The target is a bacterial antibiotic biosynthesis monooxygenase.

Target sequence: MPGVTYFVRMIAREGKAEEVHETLLTNPAIAGEEPGRIVFALHRSKDDPNEFWIYETWESEELVGAHESSAAFLEYREMLRPLVEGESVIWGNTVPFAVKGYDAP

Starting binder sequence: GAIEEFAEIVQEILDLLDEDGDDNWYWIRLPAQRLLYQVRQAEEVDEETRAEIAELLEDILEAIKQGTPDKDDVRSTIRRIARIVDRLQ

A model of the two together, with the target as the first chain:
Amino acid sequence: MPGVTYFVRMIAREGKAEEVHETLLTNPAIAGEEPGRIVFALHRSKDDPNEFWIYETWESEELVGAHESSAAFLEYREMLRPLVEGESVIWGNTVPFAVKGYDAP
Amino acid sequence: GAIEEFAEIVQEILDLLDEDGDDNWYWIRLPAQRLLYQVRQAEEVDEETRAEIAELLEDILEAIKQGTPDKDDVRSTIRRIARIVDRLQ
């Protein structure tokens, strides 16, 4: 099924990991219901307490664009951007070729 | 209004392009995507003008997706959008 999938890695600046953790939870895709969100998953590295990963899938580019244009997302971005090392952000737009577990209880 | 917001987003993108650091395309993508979404929604702007701005933004977003954008080329395209937005005011 075609859709939009992003994998994003961010490294918190020194001393900011807990603030990044809390700020990520304010993202409207995890804090509530948004049209077109299929999966929004926040992960924290077990080996580096400053390393965070986001896995997100959306039904369409239009719907993820609406999410990223919302007032709630803009506020989230303004809080997050200064807390992470800008050069550390890795971002990938991908297509899933196998998925299991979406309907897990 | 909508046109004033376009000008503000255009300036935000230009400001980000002037920052040092090759890894900020993720952060530049966000306001570019926001502008595209808002332009498509702007019923007060004629369809041909909306399409022209959208096409330029789609070119930028595709270059970012490909992972090889040239900052000077992107800046030039954003300045073209700025000129169109100025004519709407």

All structures and outcomes described here were computed from models of the binding interface, and none was measured.

The first trial made the edit Q33→M in the binder's second helix, and predicted binding was essentially unchanged. Neither the starting design nor this variant could be placed on the target with confidence, so there were no reliable contacts to compare. The starting sequence remained the working design.

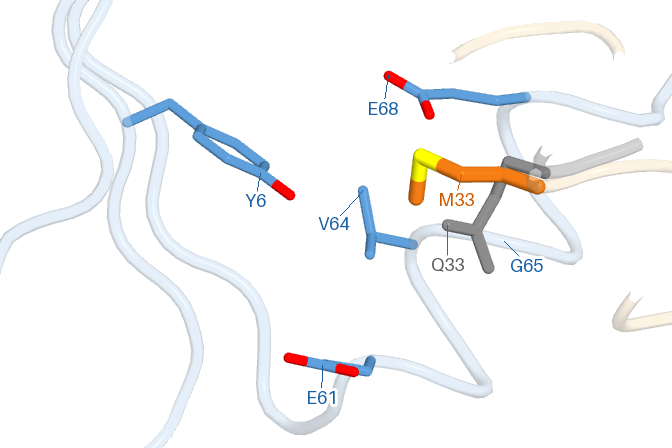
Binder edit Q33→M near target Y6, E61, V64, G65 and E68, with the old side chain in gray, the new one in orange and target residues in blue. In every panel, a dashed line is a polar contact in that particular model; the description keeps to bonds found in a majority of the models.

The second trial paired E12→R in the binder's first helix with D23→N in a loop. Computed binding went down. The pair removed negative charge and added positive charge, but the placement was still uncertain and neither edit could be singled out. Both were dropped.

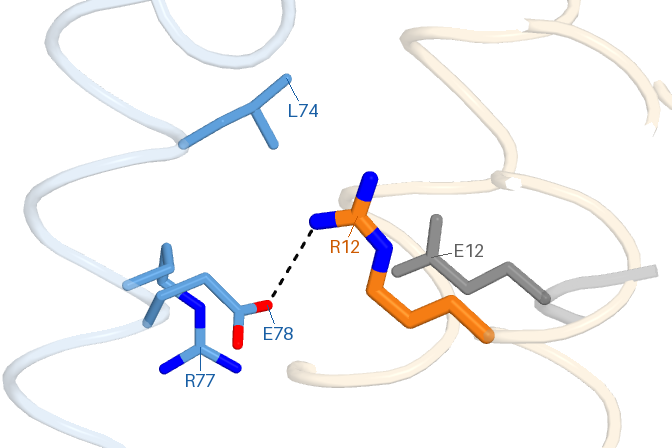
Binder edit E12→R with target L74, R77 and E78.

Next came Y26→R and R29→M, both in the binder's second helix, which together were predicted to impair binding. An aromatic ring had become a charged chain, and a charged chain a nonpolar one. With no dependable model of the complex, contacts offered no explanation, and the pair was discarded.

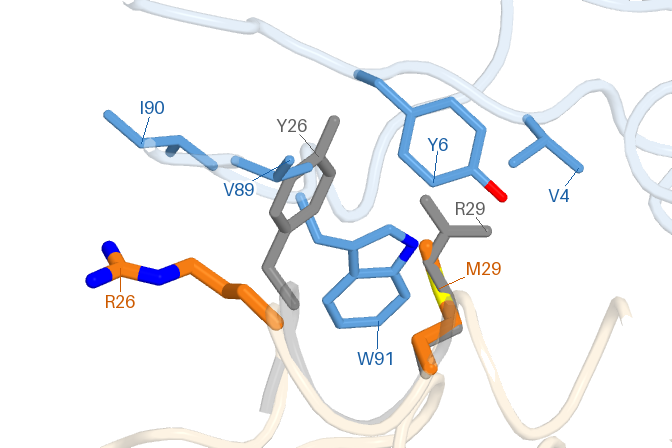
Binder edits Y26→R and R29→M, the old binder laid onto the new pose, with target V4, Y6, V89, I90 and W91.

With E12→Y in the binder's first helix and K65→P in its third, predicted affinity fell. Proline lacks a backbone amide hydrogen and may have disturbed the helix, but the tyrosine was not tested separately and the binder again found no convincing position. Neither edit was kept.

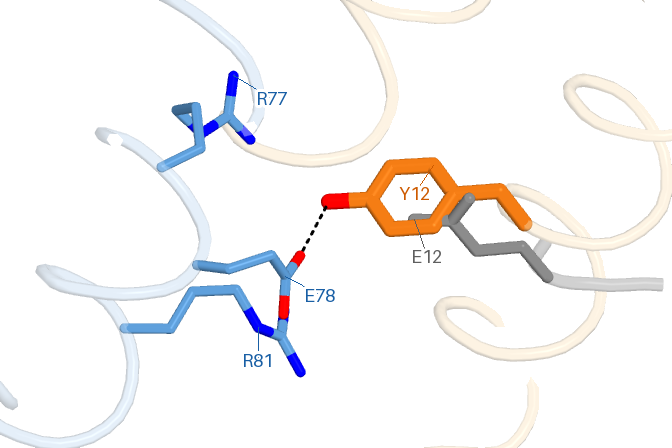
Binder edit E12→Y with target R77, E78 and R81.

The fifth trial combined P31→D and Q33→L in the binder's second helix, and predicted binding was much stronger. The binder now took up a well-defined position. Its D31 formed a salt bridge with target R77, while its L33 rested against target V64 and E61. Aspartate complements arginine, and leucine suits a surface made of valine and the nonpolar stem of a glutamate. Removing a proline may also have steadied the helix. The gain could not be divided between the edits, and both entered the working design.

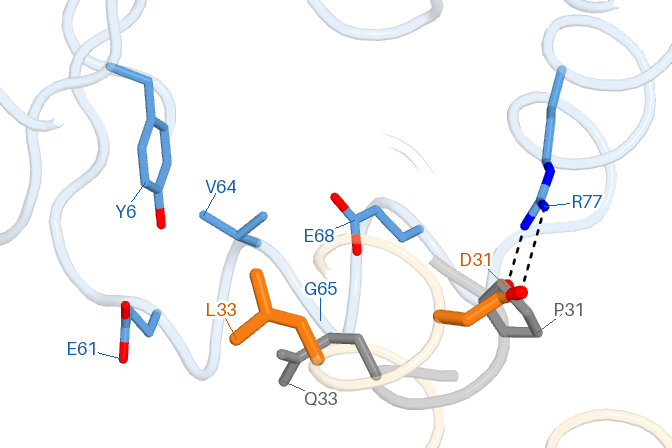
Binder edits Q33→L and P31→D with target Y6, E61, V64, G65, E68 and R77.

On that background, D31→E and R34→N in the same helix were predicted to be severely damaging. In the working design, binder D31 paired with target R77, and binder R34 lay across target E68, S69 and L74. After the edits the complex could no longer be modelled reliably. Glutamate kept the charge but lengthened the side chain, whereas asparagine gave up both the charge and the reach of arginine. Either could have been responsible, and both were rejected.

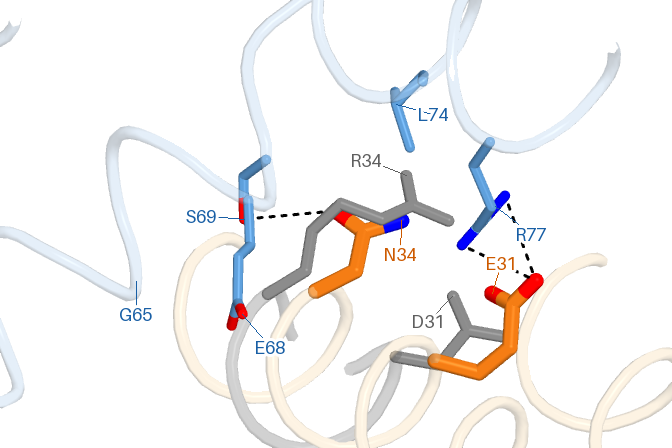
Binder edits R34→N and D31→E with target G65, E68, S69, L74 and R77.

The seventh trial changed L61→Y in the binder's third helix, and predicted affinity rose sharply. The leucine had made no consistent contact with the target. The tyrosine hydrogen-bonded to target Y6 and E61 and packed against target E61 and W91. Its ring and hydroxyl apparently suited a patch that mixes aromatic surface with polar groups. Elsewhere, binder R29 gained a salt bridge to target E68, although binder Y37 lost its packing against target E62. Y61 was carried forward.

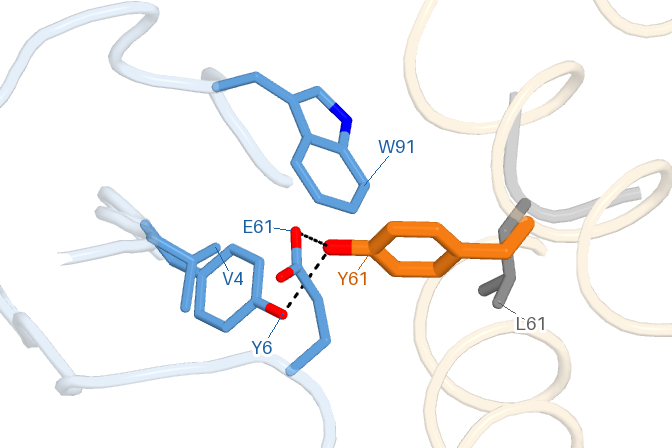
Binder edit L61→Y with target V4, Y6, E61 and W91.

The pair L30→N and Q38→I, in the binder's second helix, was predicted to be tolerated, with no clear gain or loss. Binder L30 had sat against target E68 and F73. Asparagine kept the packing with E68 and added hydrogen bonds to target E68 and R77, but it no longer reached F73. Binder Q38 had only grazed target S69, and isoleucine made no lasting contact. A salt bridge also appeared between binder K65 and target E61. The polar gains may have been offset by the lost packing, though the second edit blurred that reading. The working design stayed as it was.

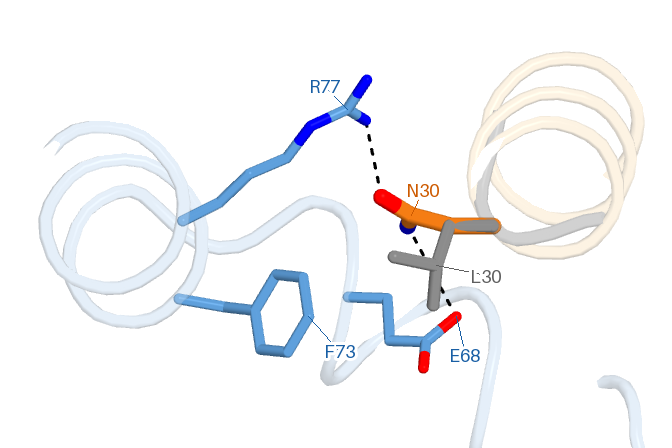
Binder edit L30→N with target E68, F73 and R77.

The ninth trial made the single edit L30→Q, which was predicted to improve binding. Glutamine preserved the leucine's packing against target E68 and F73 and added a hydrogen bond to target R77. Binder W27 also gained a backbone hydrogen bond with R77. Being one methylene longer than asparagine, glutamine seemed able to present an amide to the arginine while staying against the phenylalanine ring. Q30 joined the working design.

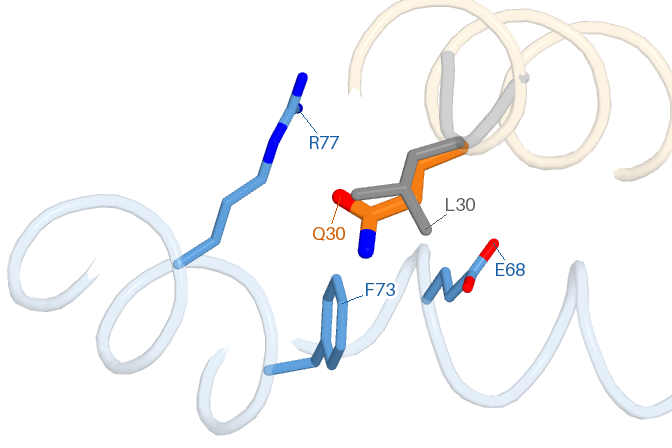
Binder edit L30→Q with target E68, F73 and R77.

After R34→Y in the binder's second helix, computed binding dropped steeply. The arginine had packed against target E68 and L74, despite lying close to the like charge of target R77. Tyrosine kept L74 but exchanged E68 for target S69. Binder L33 lost its contacts with target E61 and V64, and binder E12 came near the similarly charged target E78. The rigid ring may have shifted the helix, at a cost that outweighed any relief of repulsion from R77. R34 was retained.

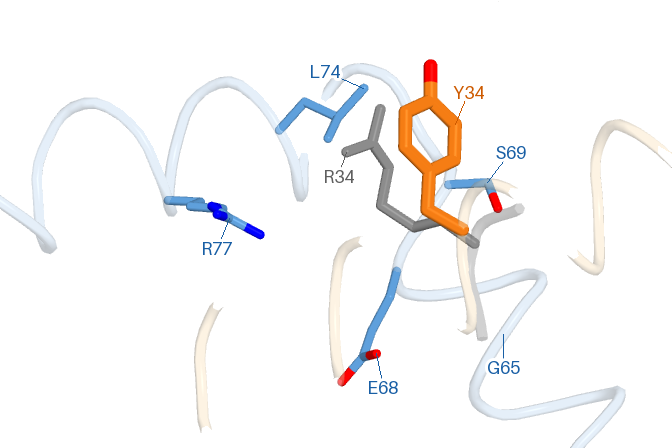
Binder edit R34→Y with target G65, E68, S69, L74 and R77.

The eleventh trial placed R29→Y in the same helix, and predicted binding was weaker. Binder R29 had both packed against target Y6 and W91 and formed a salt bridge with target E68. Tyrosine reproduced only the packing. Binder Y61 also lost its hydrogen bonds to target Y6 and E61. Binder K65 gained a salt bridge to target E61, but binder E62 drew unfavorably close to that same acid. Aromatic contact alone did not seem enough at position 29, and the edit was set aside.

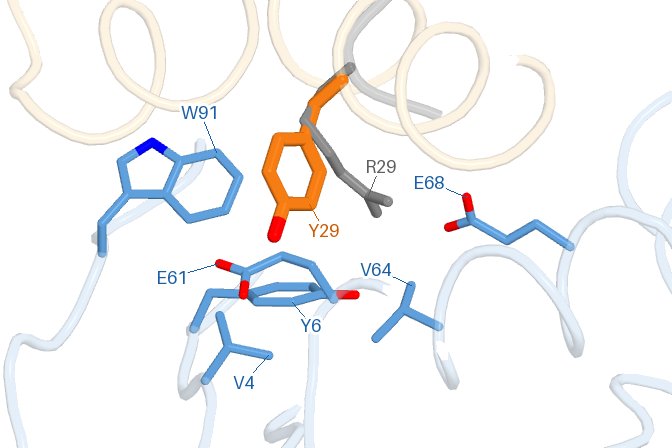
Binder edit R29→Y with target V4, Y6, E61, V64, E68 and W91.

At the same position, R29→I was predicted to impair binding heavily. Isoleucine touched only target W91, giving up both the packing against target Y6 and the salt bridge to target E68. Binder L33 lost target E61 and binder Y61 lost its hydrogen bond to Y6, while binder E12 gained a salt bridge with target R81. Tyrosine had lacked the charge, and isoleucine lacked the reach as well, which plausibly explained the larger loss. The working design kept R29.

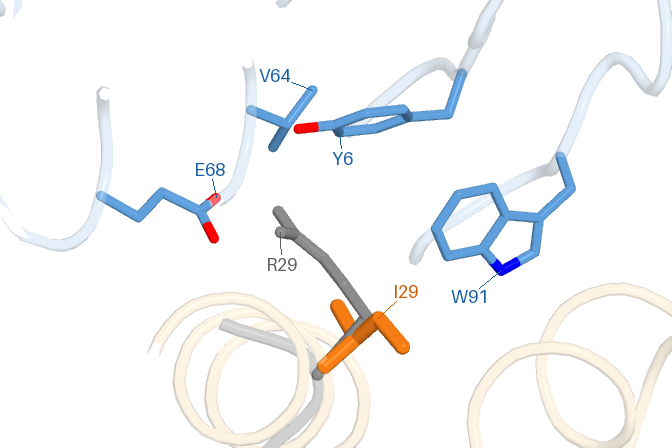
Binder edit R29→I with target Y6, V64, E68 and W91.

The thirteenth trial made the edit Y37→R, farther along the binder's second helix, and predicted affinity fell sharply. The tyrosine had covered target E62, G65, A66 and S69, a stretch of helix whose mostly small residues let a flat ring lie close. Arginine formed a salt bridge with E62 and a hydrogen bond to its backbone, and still touched G65 and A66, but it lost S69.

Other contacts rearranged too. Binder N24, W27 and R29 made new interactions with target E87, M10 and Y6, respectively. However, W27 lost its backbone hydrogen bond with target R77, and binder L33 came away from target E61 and V64. The ring probably helped seat the helix in a way that the added polar contacts could not replace, and Y37 stayed.

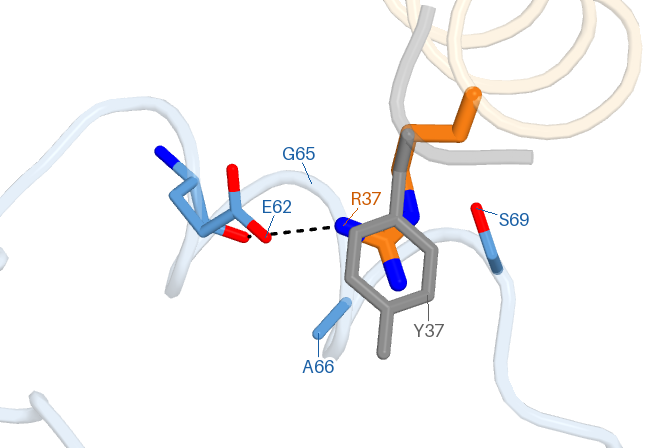
Binder edit Y37→R with target E62, G65, A66 and S69.

With Y61→K in the binder's third helix, computed binding went down. Lysine still packed against target E61 and formed a salt bridge with it, but the tyrosine's hydrogen bonds to target Y6 and E61 were gone. Binder L33 also lost contact with target E61. Since both leucine and lysine fared worse here, the site appeared to favor a ring and hydroxyl that could engage Y6 and E61 together. The lysine was not adopted.

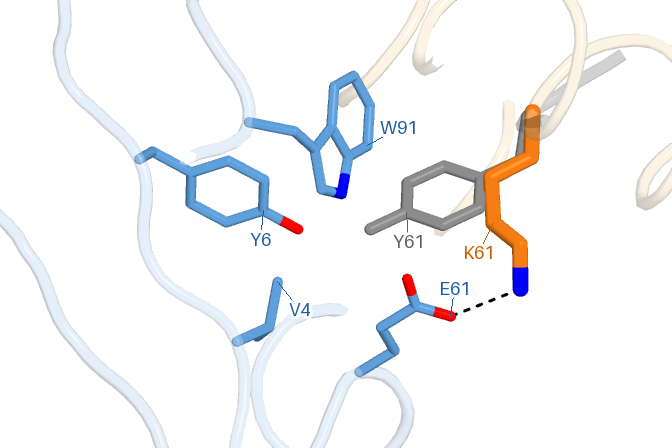
Binder edit Y61→K with target V4, Y6, E61 and W91.

The fifteenth trial, L33→W in the binder's second helix, was predicted to be very damaging. Leucine had fitted against target E61 and V64. Tryptophan stayed on E61 and hydrogen-bonded to its backbone, but lost V64. Target Y6 also lost its packing with binder R29 and its hydrogen bond with binder Y61. The indole was probably too bulky for this spot and displaced its neighbors, so L33 remained.

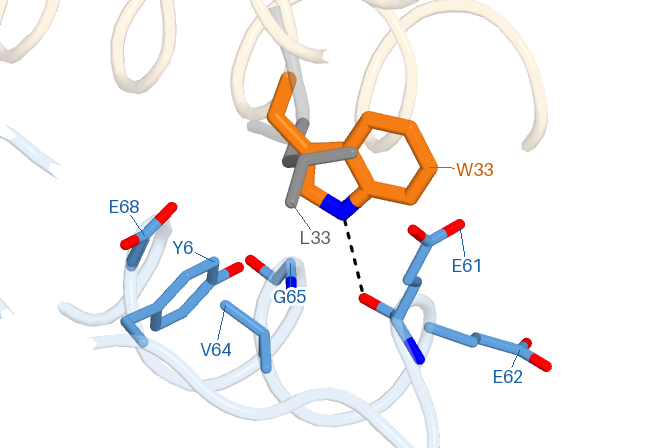
Binder edit L33→W with target Y6, E61, E62, V64, G65 and E68.

Returning to binder position 34, R34→Q gave weaker predicted binding. Glutamine touched target S69 in place of the arginine's partners, E68 and L74. Binder E12 gained a salt bridge to target R81, and the like-charge pairing with target R77 was gone, yet these did not compensate. The shorter, neutral side chain apparently could not span the same surface, and the edit was dropped.

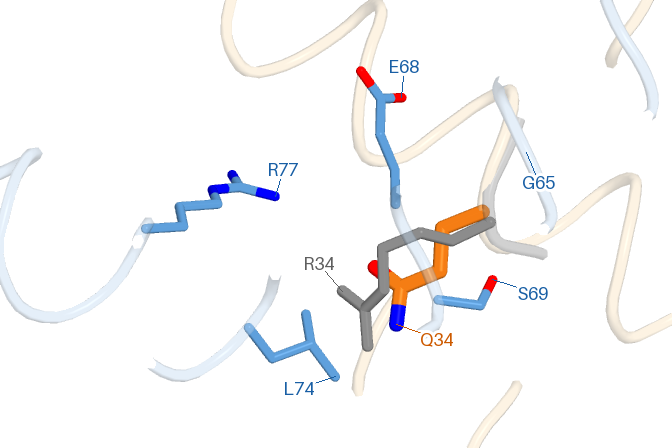
Binder edit R34→Q with target G65, E68, S69, L74 and R77.

The seventeenth trial made the edit R34→F, and computed binding went down markedly. Like tyrosine, phenylalanine packed against target S69 and L74 and lost E68, and binder L33 again separated from target E61 and V64. Binder Q30 also lost its hydrogen bond to target R77, while binder K65 gained a salt bridge with target E61. Every single substitution at position 34 had lost E68, but only the aromatic ones dislodged L33, which may be why they cost more than glutamine. The arginine was kept.

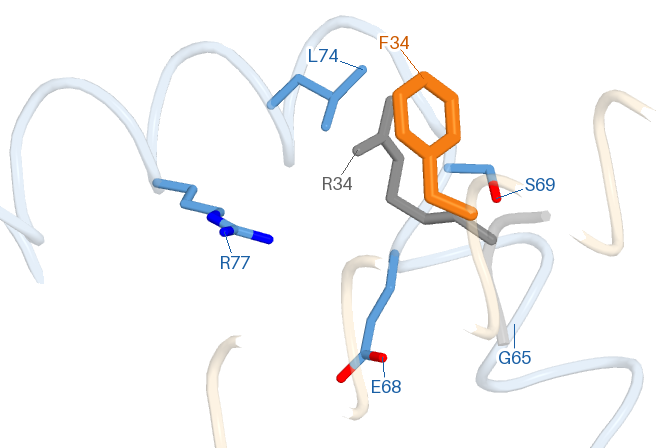
Binder edit R34→F with target G65, E68, S69, L74 and R77.

The best design overall came from the ninth trial and carried L30→Q, P31→D, Q33→L and L61→Y. Its interface was modelled with confidence, and its predicted binding was far stronger than that of the starting design.

Final binder sequence: GAIEEFAEIVQEILDLLDEDGDDNWYWIRQDALRLLYQVRQAEEVDEETRAEIAELLEDIYEAIKQGTPDKDDVRSTIRRIARIVDRLQ

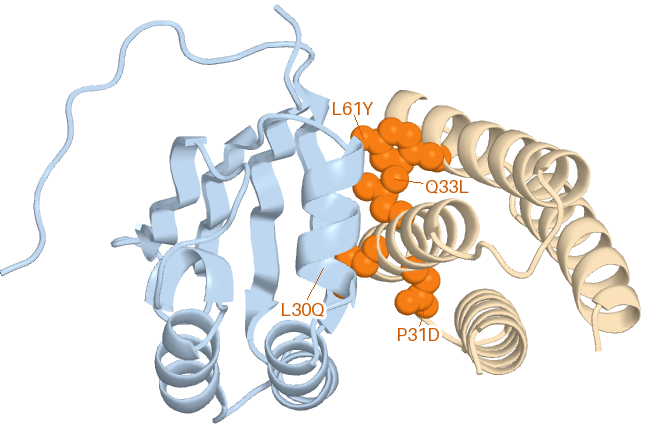
The whole final complex, with the target in pale blue, the binder in pale orange and the side chains that differ from the start as orange spheres.

The predictions favored a binder whose second helix lay closely against the target, supported by its third. At binder position 29 they favored arginine, long enough to pack against target Y6 and W91 and charged to pair with E68. Position 30 suited glutamine, which touched target F73 while hydrogen-bonding to R77. Aspartate at 31 also engaged R77, although its contribution was never isolated. Position 33 suited a medium-sized aliphatic residue, leucine, against target E61 and V64. Arginine was preferred at 34, across target E68 and L74, and tyrosine at 37, over target G65 and A66. At 61, tyrosine linked target Y6 and E61.

The modelled interface also included binder Y26 against target V8, M10, E87 and V89, binder W27 against target R77, L80, R81 and E87, and binder I64 and K65 against target W91. Binder E12 and E19 formed salt bridges with target R77 and R81, respectively. None of these positions was tested alone, so their preferences were less certain.

The predictions argued against tryptophan at binder position 33, against rings or a shorter amide at 34, and against losing the long, charged side chain at 29. They also disfavored trading the tyrosines at 37 and 61 for basic residues, even where a salt bridge resulted. Overall, they favored adding polar contacts while preserving the packing around them, especially that of binder L33 against the target helix.